Q: The target is the NAD(+)-dependent, decarboxylating 6-phosphogluconate dehydrogenase (gndA) of Haloferax volcanii.

Target sequence: MQLGVIGLGRMGRIVVDRVLDAGHEVVAFDLSAEAVAAAADAGAEPADSVADLVDRLGDDKRIWLMVPAGDAVDATLDDLDPHLDGDDVVVDGGNSHFEESVRRAEACSAAYLDCGTSGGPAGAELGFSLMVGGPQWAYDELTPVFDAVATGPDGHGHMGDSGSGHYVKMVHNGVEYALMQAYGEGFELLAEGRYDLDLESVAKTWNNGAVIRSWLLELCEEAFREEGSDLGDVDDHVAGGSTGTWTVQEALEQEVPVPLIYQSLAERFGSRADDRFSRRLANRLRYGFGRHEVARKDD

Starting nanobody, numbered sequentially: QVQLVETGGGLVQPGGSLRLSCTASGFTFSKYAMNWVRQAPGKGLEWLSTISWSGESTKYADSVKGRFTISRDNAKNTLYLQMNSLQPDDTAVYFCARLTFKENPIELYRTTTFDVWGQGTQVTVSS

Predicted complex (target, then binder):
Amino acid sequence: MQLGVIGLGRMGRIVVDRVLDAGHEVVAFDLSAEAVAAAADAGAEPADSVADLVDRLGDDKRIWLMVPAGDAVDATLDDLDPHLDGDDVVVDGGNSHFEESVRRAEACSAAYLDCGTSGGPAGAELGFSLMVGGPQWAYDELTPVFDAVATGPDGHGHMGDSGSGHYVKMVHNGVEYALMQAYGEGFELLAEGRYDLDLESVAKTWNNGAVIRSWLLELCEEAFREEGSDLGDVDDHVAGGSTGTWTVQEALEQEVPVPLIYQSLAERFGSRADDRFSRRLANRLRYGFGRHEVARKDD
Amino acid sequence: QVQLVETGGGLVQPGGSLRLSCTASGFTFSKYAMNWVRQAPGKGLEWLSTISWSGESTKYADSVKGRFTISRDNAKNTLYLQMNSLQPDDTAVYFCARLTFKENPIELYRTTTFDVWGQGTQVTVSS
């Protein structure tokens, strides 16, 4: 089948490379000439614009977007829409909020599939996990592409109606936050506990038969191998949190309790501040309670 | 040294036209998407337009659609902004900026950023 790919960052290139390796044809475009040239060197047909990409595709266009979330998706759809009809399919493989994906599906002249994508850098070798929302017929039409991009036939699935793909991916990231926090706490206890442990060895041992084995734990092993058990000069400031925030907001809206996910997000927010008003007040209240010296900032 | 230099600003009457130029040096201009951004007095930065590396794809902010035209000449390493039907609220310092991408290190999703900026050129629309 012939696939258009718009957006040729590392993820977009993985999509291109895997689709080509499966024997499909790719027409590729990116705002970076270097990215287009690299995709062409891998066997893709280069395009000079979104319009040029569309002209190179046949009837029943199949287009995969790997562009930044937000305005870039809307701008790309604005360029595409004059050339699309109801027989065409657009896959949004980016990281959009699910409500934006619902809006876009309603506005798009083509069938719109929202595709949550997980697997990070390992996706090049292992393939991705794909969580796809939108019309069943469009998902079925793109099964050969999903087979190529995913880890295998079970590495992709139709989640449900429009928005359900990005919704399920959002919740996946919320769960990931909680798991990362739990591993972090466990290894911190081991690092600061009573034994002198090789944490790479602990992570390796756990990941070879223990109940808590996971890809995240494999990444813990790698981190200890590269940085040492004390994590060297790795900073404790944890950036990000947009999908975790979205998960908590949705849970509040649906009145579904997610205390572990919420607490993990709060820990990320707390990691960004060294001087917490709440702690200063708590410390002052201990003095006001009458028995304790107050630690002052100059101490 | 990587450099962008804007020219073509000035004083113009309402309804008038100006053409801004941005000359690039120190990098391979034809490999990058380019942008125009403005800053009105006392205001934040406002993105106006993007053009792809080949010049074949353009985008505009709603505030300037139909009035402004972005173009480029890769042989001359020059970016242009043709501004028509100028109004007093178009008064600003106009910057050209080079687009690049930054990727999330864990999930690899991209974001856009502007890594090289010009010094800016003043455009004043006044009767």

A: Every structure and binding effect here is predicted, not measured.

Q: What does leucine in place of the binder's Tyr109 do?

A: The variant is expected to be a far weaker binder. Tyr109, in CDR3, rests against the target's Met11 and Asn95, whereas leucine leaves no reliable binding pose, suggesting the aromatic side chain matters. The starting design remains the parent, the best so far.

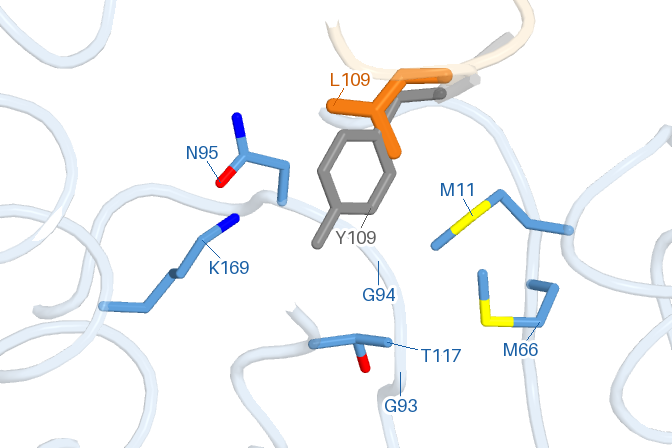
Leucine (orange) in place of Tyr109 (gray), with target residues in blue, including Met11, Met66 and Asn95. Dashes in these pictures mark polar contacts in a single prediction; the discussion ignores those that don't recur across predictions.

Q: What about glycine in place of both Glu56 in CDR2 and Leu108 in CDR3?

A: A stronger binder is expected, and it becomes the parent. Glu56 lay against the target's Asp48 and Ser49, and Leu108 against its Arg10, Met11, Gly120 and Pro121; the glycines only graze these patches. The binder's Ser57 gains a hydrogen bond to the target's Val50 backbone, and its Glu103 a salt bridge to target Arg10. Removing an acid beside Asp48 may help, but neither substitution is isolated.

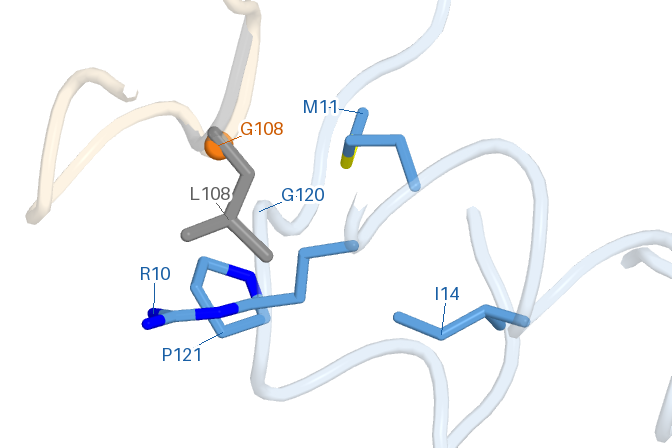
Glycine in place of Leu108, with the target's Arg10, Met11, Gly120 and Pro121.

Q: And lysine in place of Phe101, in CDR3?

A: This is expected to be a much weaker binder, so the parent stays. Phenylalanine contacts the target's Pro68, while the lysine variant cannot be placed with confidence. A charge probably suits that nonpolar surface poorly.

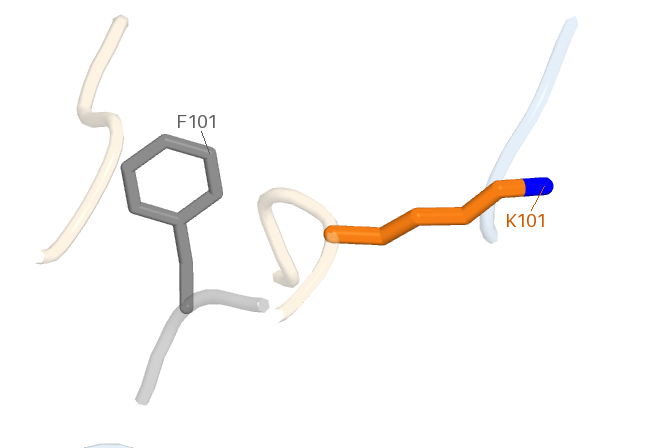
Lysine in place of Phe101, with the parent laid onto the new pose.

Q: How does isoleucine in place of Thr50, in CDR2, fare?

A: Predicted binding is about the same, and threonine stays. It makes no steady target contact, and isoleucine only brushes the target's Leu31. Other contacts shift without net benefit.

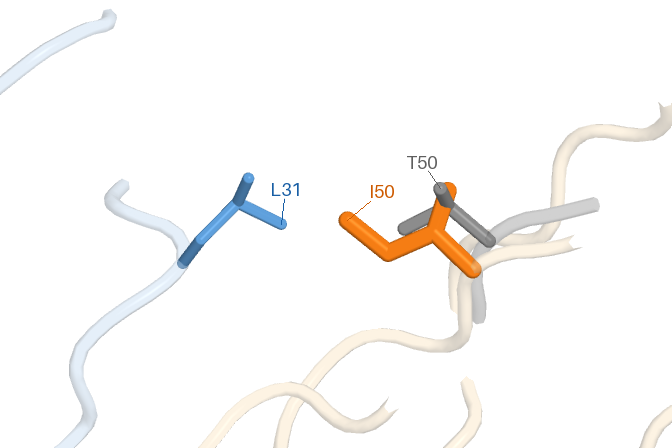
Isoleucine in place of Thr50, with the target's Leu31.

Q: What comes of arginine in place of Glu103 with leucine in place of Gly108?

A: The pair is expected to make a far weaker binder and is dropped. The binder's Glu103 engaged both the backbone and charged side chain of the target's Arg10, and Gly108 made light contact; now no dependable pose emerges. Repulsion between arginines is plausible, since the starting design accommodates Leu108, but this round does not separate the two.

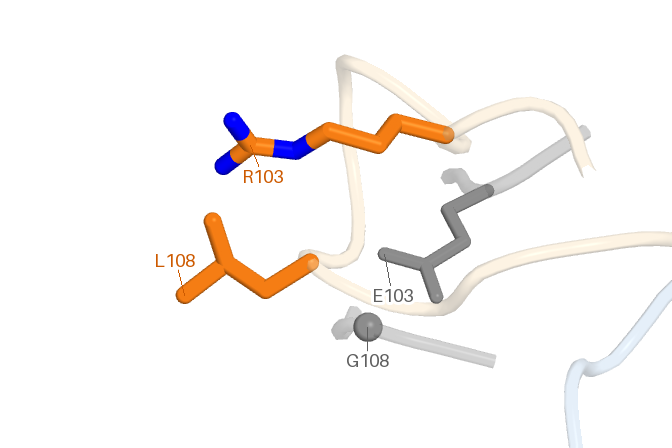
Arginine in place of Glu103 and leucine in place of Gly108, with the parent overlaid on the new pose.

Q: And leucine in place of Thr50?

A: This one is expected to be a stronger binder and becomes the parent. Unlike threonine, leucine packs against the target's Leu31, and the binder's Trp53 also gains contact with target Val36. Branching farther from the backbone than isoleucine may give leucine the better reach.

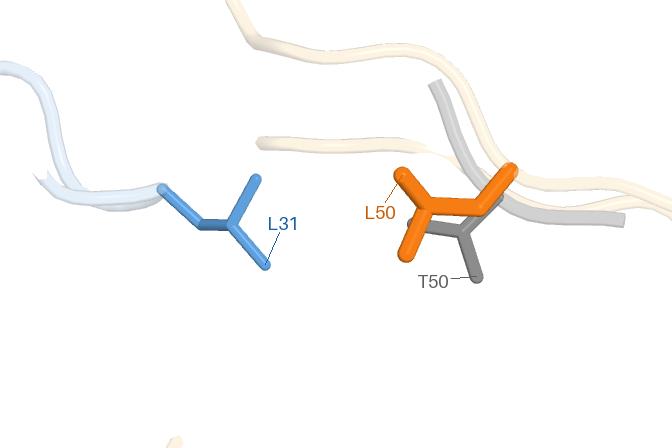
Leucine in place of Thr50, with the target's Leu31.

Q: What about histidine in place of Thr112, in CDR3?

A: Expected binding hardly changes, so the parent stands. Histidine sits against the target's Pro68, which threonine only skims, but the binder's Lys59 loses a hydrogen bond to target Ala75 and swaps salt-bridge partners. These effects may cancel.

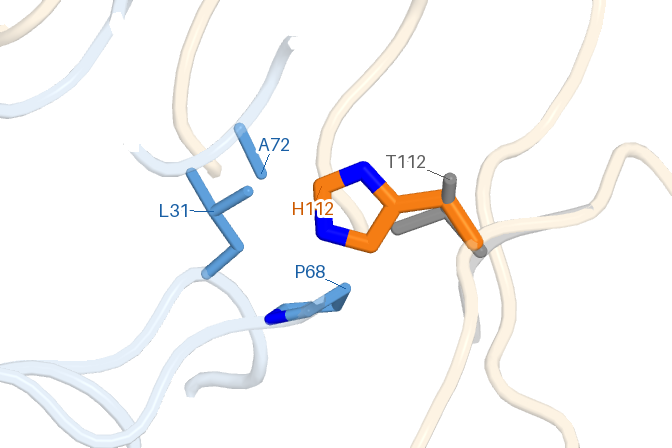
Histidine in place of Thr112, with the target's Leu31, Pro68 and Ala72.

Q: And tyrosine in place of Thr112?

A: A slightly stronger binder is expected, and tyrosine is carried forward. It extends threonine's glancing contact to cover the target's Leu31, Pro68 and Ala72, nonpolar residues that plausibly suit a broad ring.

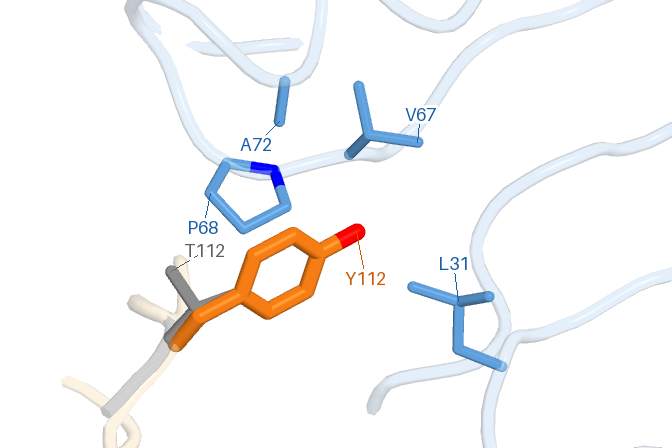
Tyrosine in place of Thr112, with the target's Leu31, Val67, Pro68 and Ala72.

Q: What happens with methionine in place of Trp53, in CDR2?

A: It is expected to be a far weaker binder, so tryptophan stays. Trp53 hydrogen-bonds to the target's Asp30 backbone and lies against its Leu31, Ser32, Ala33, Val36 and Asp48. Methionine yields no trustworthy pose, probably because it lacks both the flat ring and the hydrogen-bond donor.

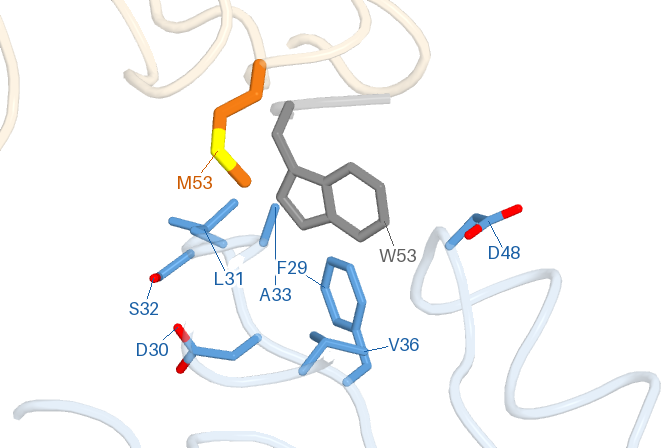
Methionine in place of Trp53, with target residues including Asp30, Leu31, Val36 and Asp48.

Q: How about serine in place of Glu107, in CDR3?

A: The prediction is a much weaker binder, and the parent is kept. Glu107 forms a salt bridge with the target's Lys169, though it also lies near the like-charged target Glu176. The serine variant has no convincing pose, so its contacts cannot show the cause.

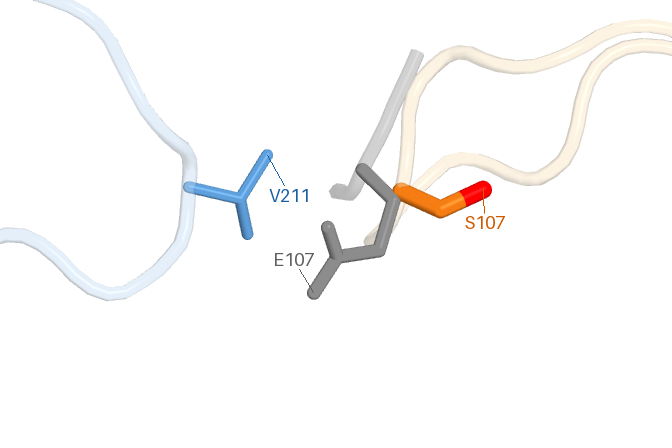
Serine in place of Glu107, with the parent laid onto the new pose and the target's Val211 drawn.

Q: And valine in place of Glu107 with isoleucine in place of Tyr112?

A: Neither a stronger nor a weaker binder is expected, so neither is kept. Valine gives up the salt bridge and just grazes the target's Met11, Gly120 and Pro121, while isoleucine retains only target Pro68 of tyrosine's partners. Losing that bridge therefore seems insufficient to explain the serine result.

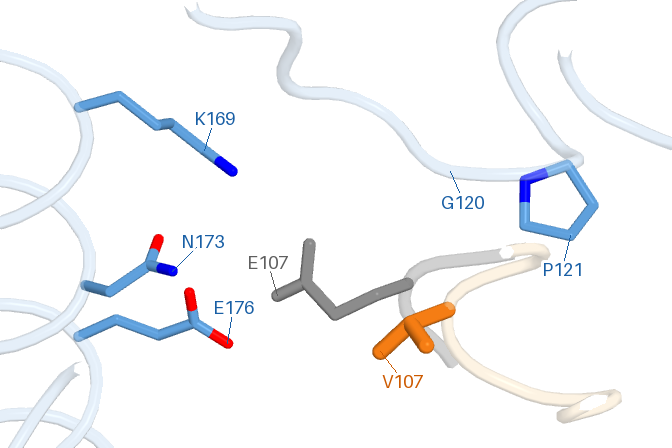
Valine in place of Glu107, with the target's Gly120, Pro121, Lys169 and Glu176.

Q: What about aspartate in place of Glu107 with methionine in place of Tyr112?

A: Together they are expected to give a stronger binder, the new parent. The shorter aspartate neither pairs with the target's Lys169 nor crowds its Glu176, and methionine keeps just the target Pro68 contact. The binder's Tyr109 moves its hydrogen bond from the target's Thr117 backbone to that of Gly93. These contacts do not clearly explain the gain, and neither substitution earns it alone.

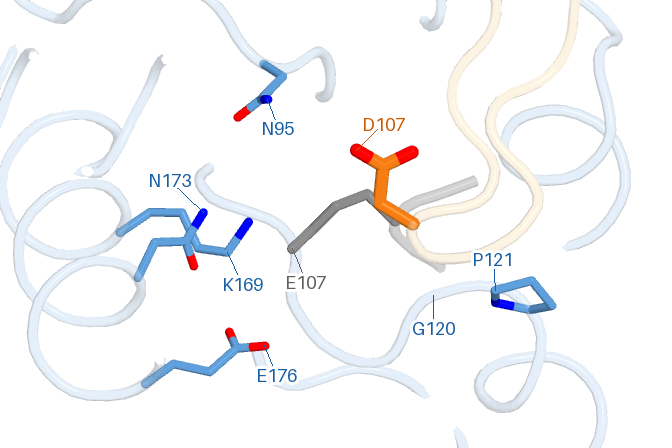
Aspartate in place of Glu107, with the target's Asn95, Pro121, Lys169 and Glu176.

Q: What does tyrosine in place of Lys59, in CDR2, do?

A: It is expected to be a stronger binder and takes over as parent. Lysine touched the target's Ala75 and formed a salt bridge with its Asp78. Tyrosine lies against Ala75 and Asp79 on that helix and hydrogen-bonds to Asp79, so a ring with a polar tip may fit better than a flexible charge.

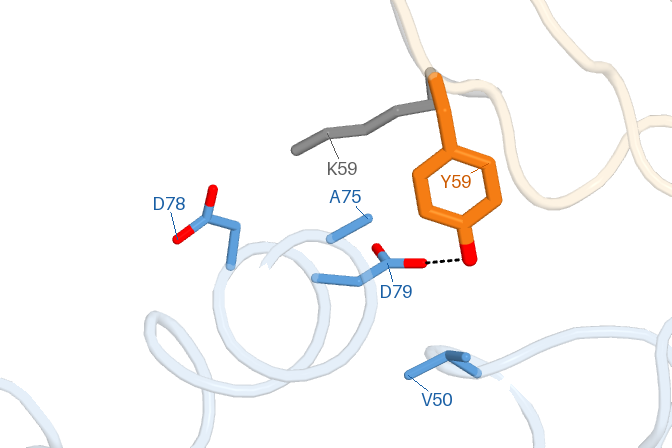
Tyrosine in place of Lys59, with the target's Val50, Ala75, Asp78 and Asp79.

Q: And valine in place of Met112?

A: Binding is predicted to be much the same, and methionine stays. The shorter valine scarcely reaches the target's Pro68, suggesting methionine's closer packing there adds little.

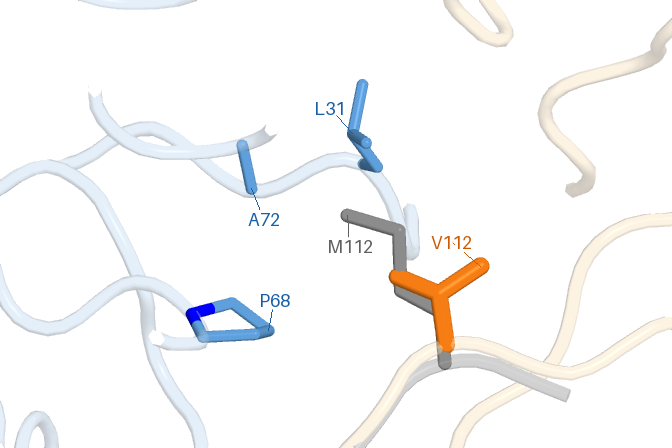
Valine in place of Met112, with the target's Leu31, Pro68 and Ala72.

Q: How does tyrosine in place of Ile106, in CDR3, fare?

A: A comparable binder is expected, leaving the parent unchanged. Isoleucine lightly touches the target's Gly120 and Pro121, while tyrosine hydrogen-bonds to its Glu176. That bond may merely replace bonds to water.

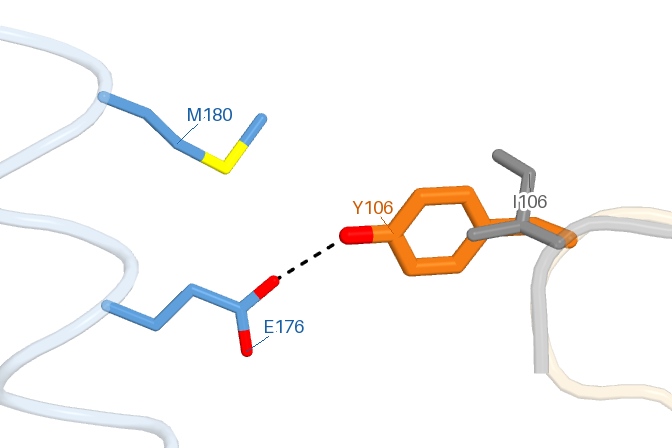
Tyrosine in place of Ile106, with the target's Glu176 and Met180.

Q: And tryptophan in place of Leu99, in CDR3?

A: This round is expected to give a weaker binder, so leucine stays. Both contact the target's Leu31, and tryptophan adds its Ser32. However, the binder's Lys31 loses its backbone hydrogen bond to target Ala33, and its Trp53 loses target Val36. The extra bulk may displace neighbouring loops.

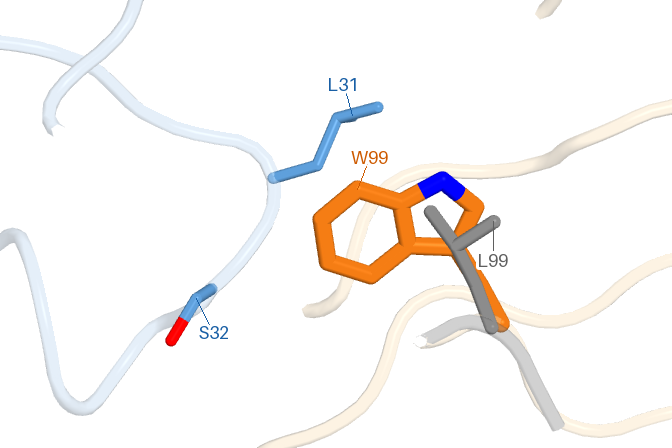
Tryptophan in place of Leu99, with the target's Leu31 and Ser32.

Q: Which design comes out best?

A: The one carrying Leu50, Gly56, Tyr59, Asp107, Gly108 and Met112, which is expected to be a far stronger binder than the starting nanobody.

Its sequence: QVQLVETGGGLVQPGGSLRLSCTASGFTFSKYAMNWVRQAPGKGLEWLSLISWSGGSTYYADSVKGRFTISRDNAKNTLYLQMNSLQPDDTAVYFCARLTFKENPIDGYRTMTFDVWGQGTQVTVSS

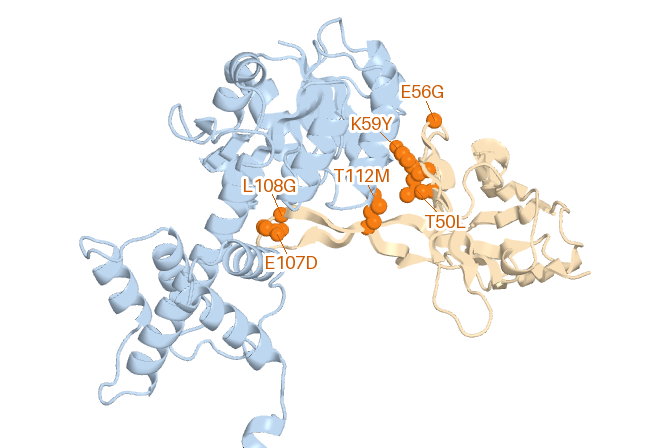
The whole final complex, target pale blue and binder pale orange, with side chains that differ from the start as orange spheres.

Q: What does this target want from a binder?

A: The predictions favor aromatic side chains that both pack and hydrogen-bond: Trp53 at the target's Asp30 loop, Tyr109 by its Met11 and Asn95, and Tyr59 on its Asp79 helix. Around the target's Leu31, they favor leucines at binder positions 50 and 99. The binder's Glu103 and Arg110 face opposite charges, target Arg10 and Asp30, though neither is varied alone.

Glycines at binder positions 56 and 108 are favored as a pair, as are Asp107 and Met112, with position 112 tolerating varied side chains. The predictions argue against leucine at 109, methionine at 53, lysine at 101, serine at 107, bulky tryptophan at 99, and arginine at 103 combined with leucine at 108.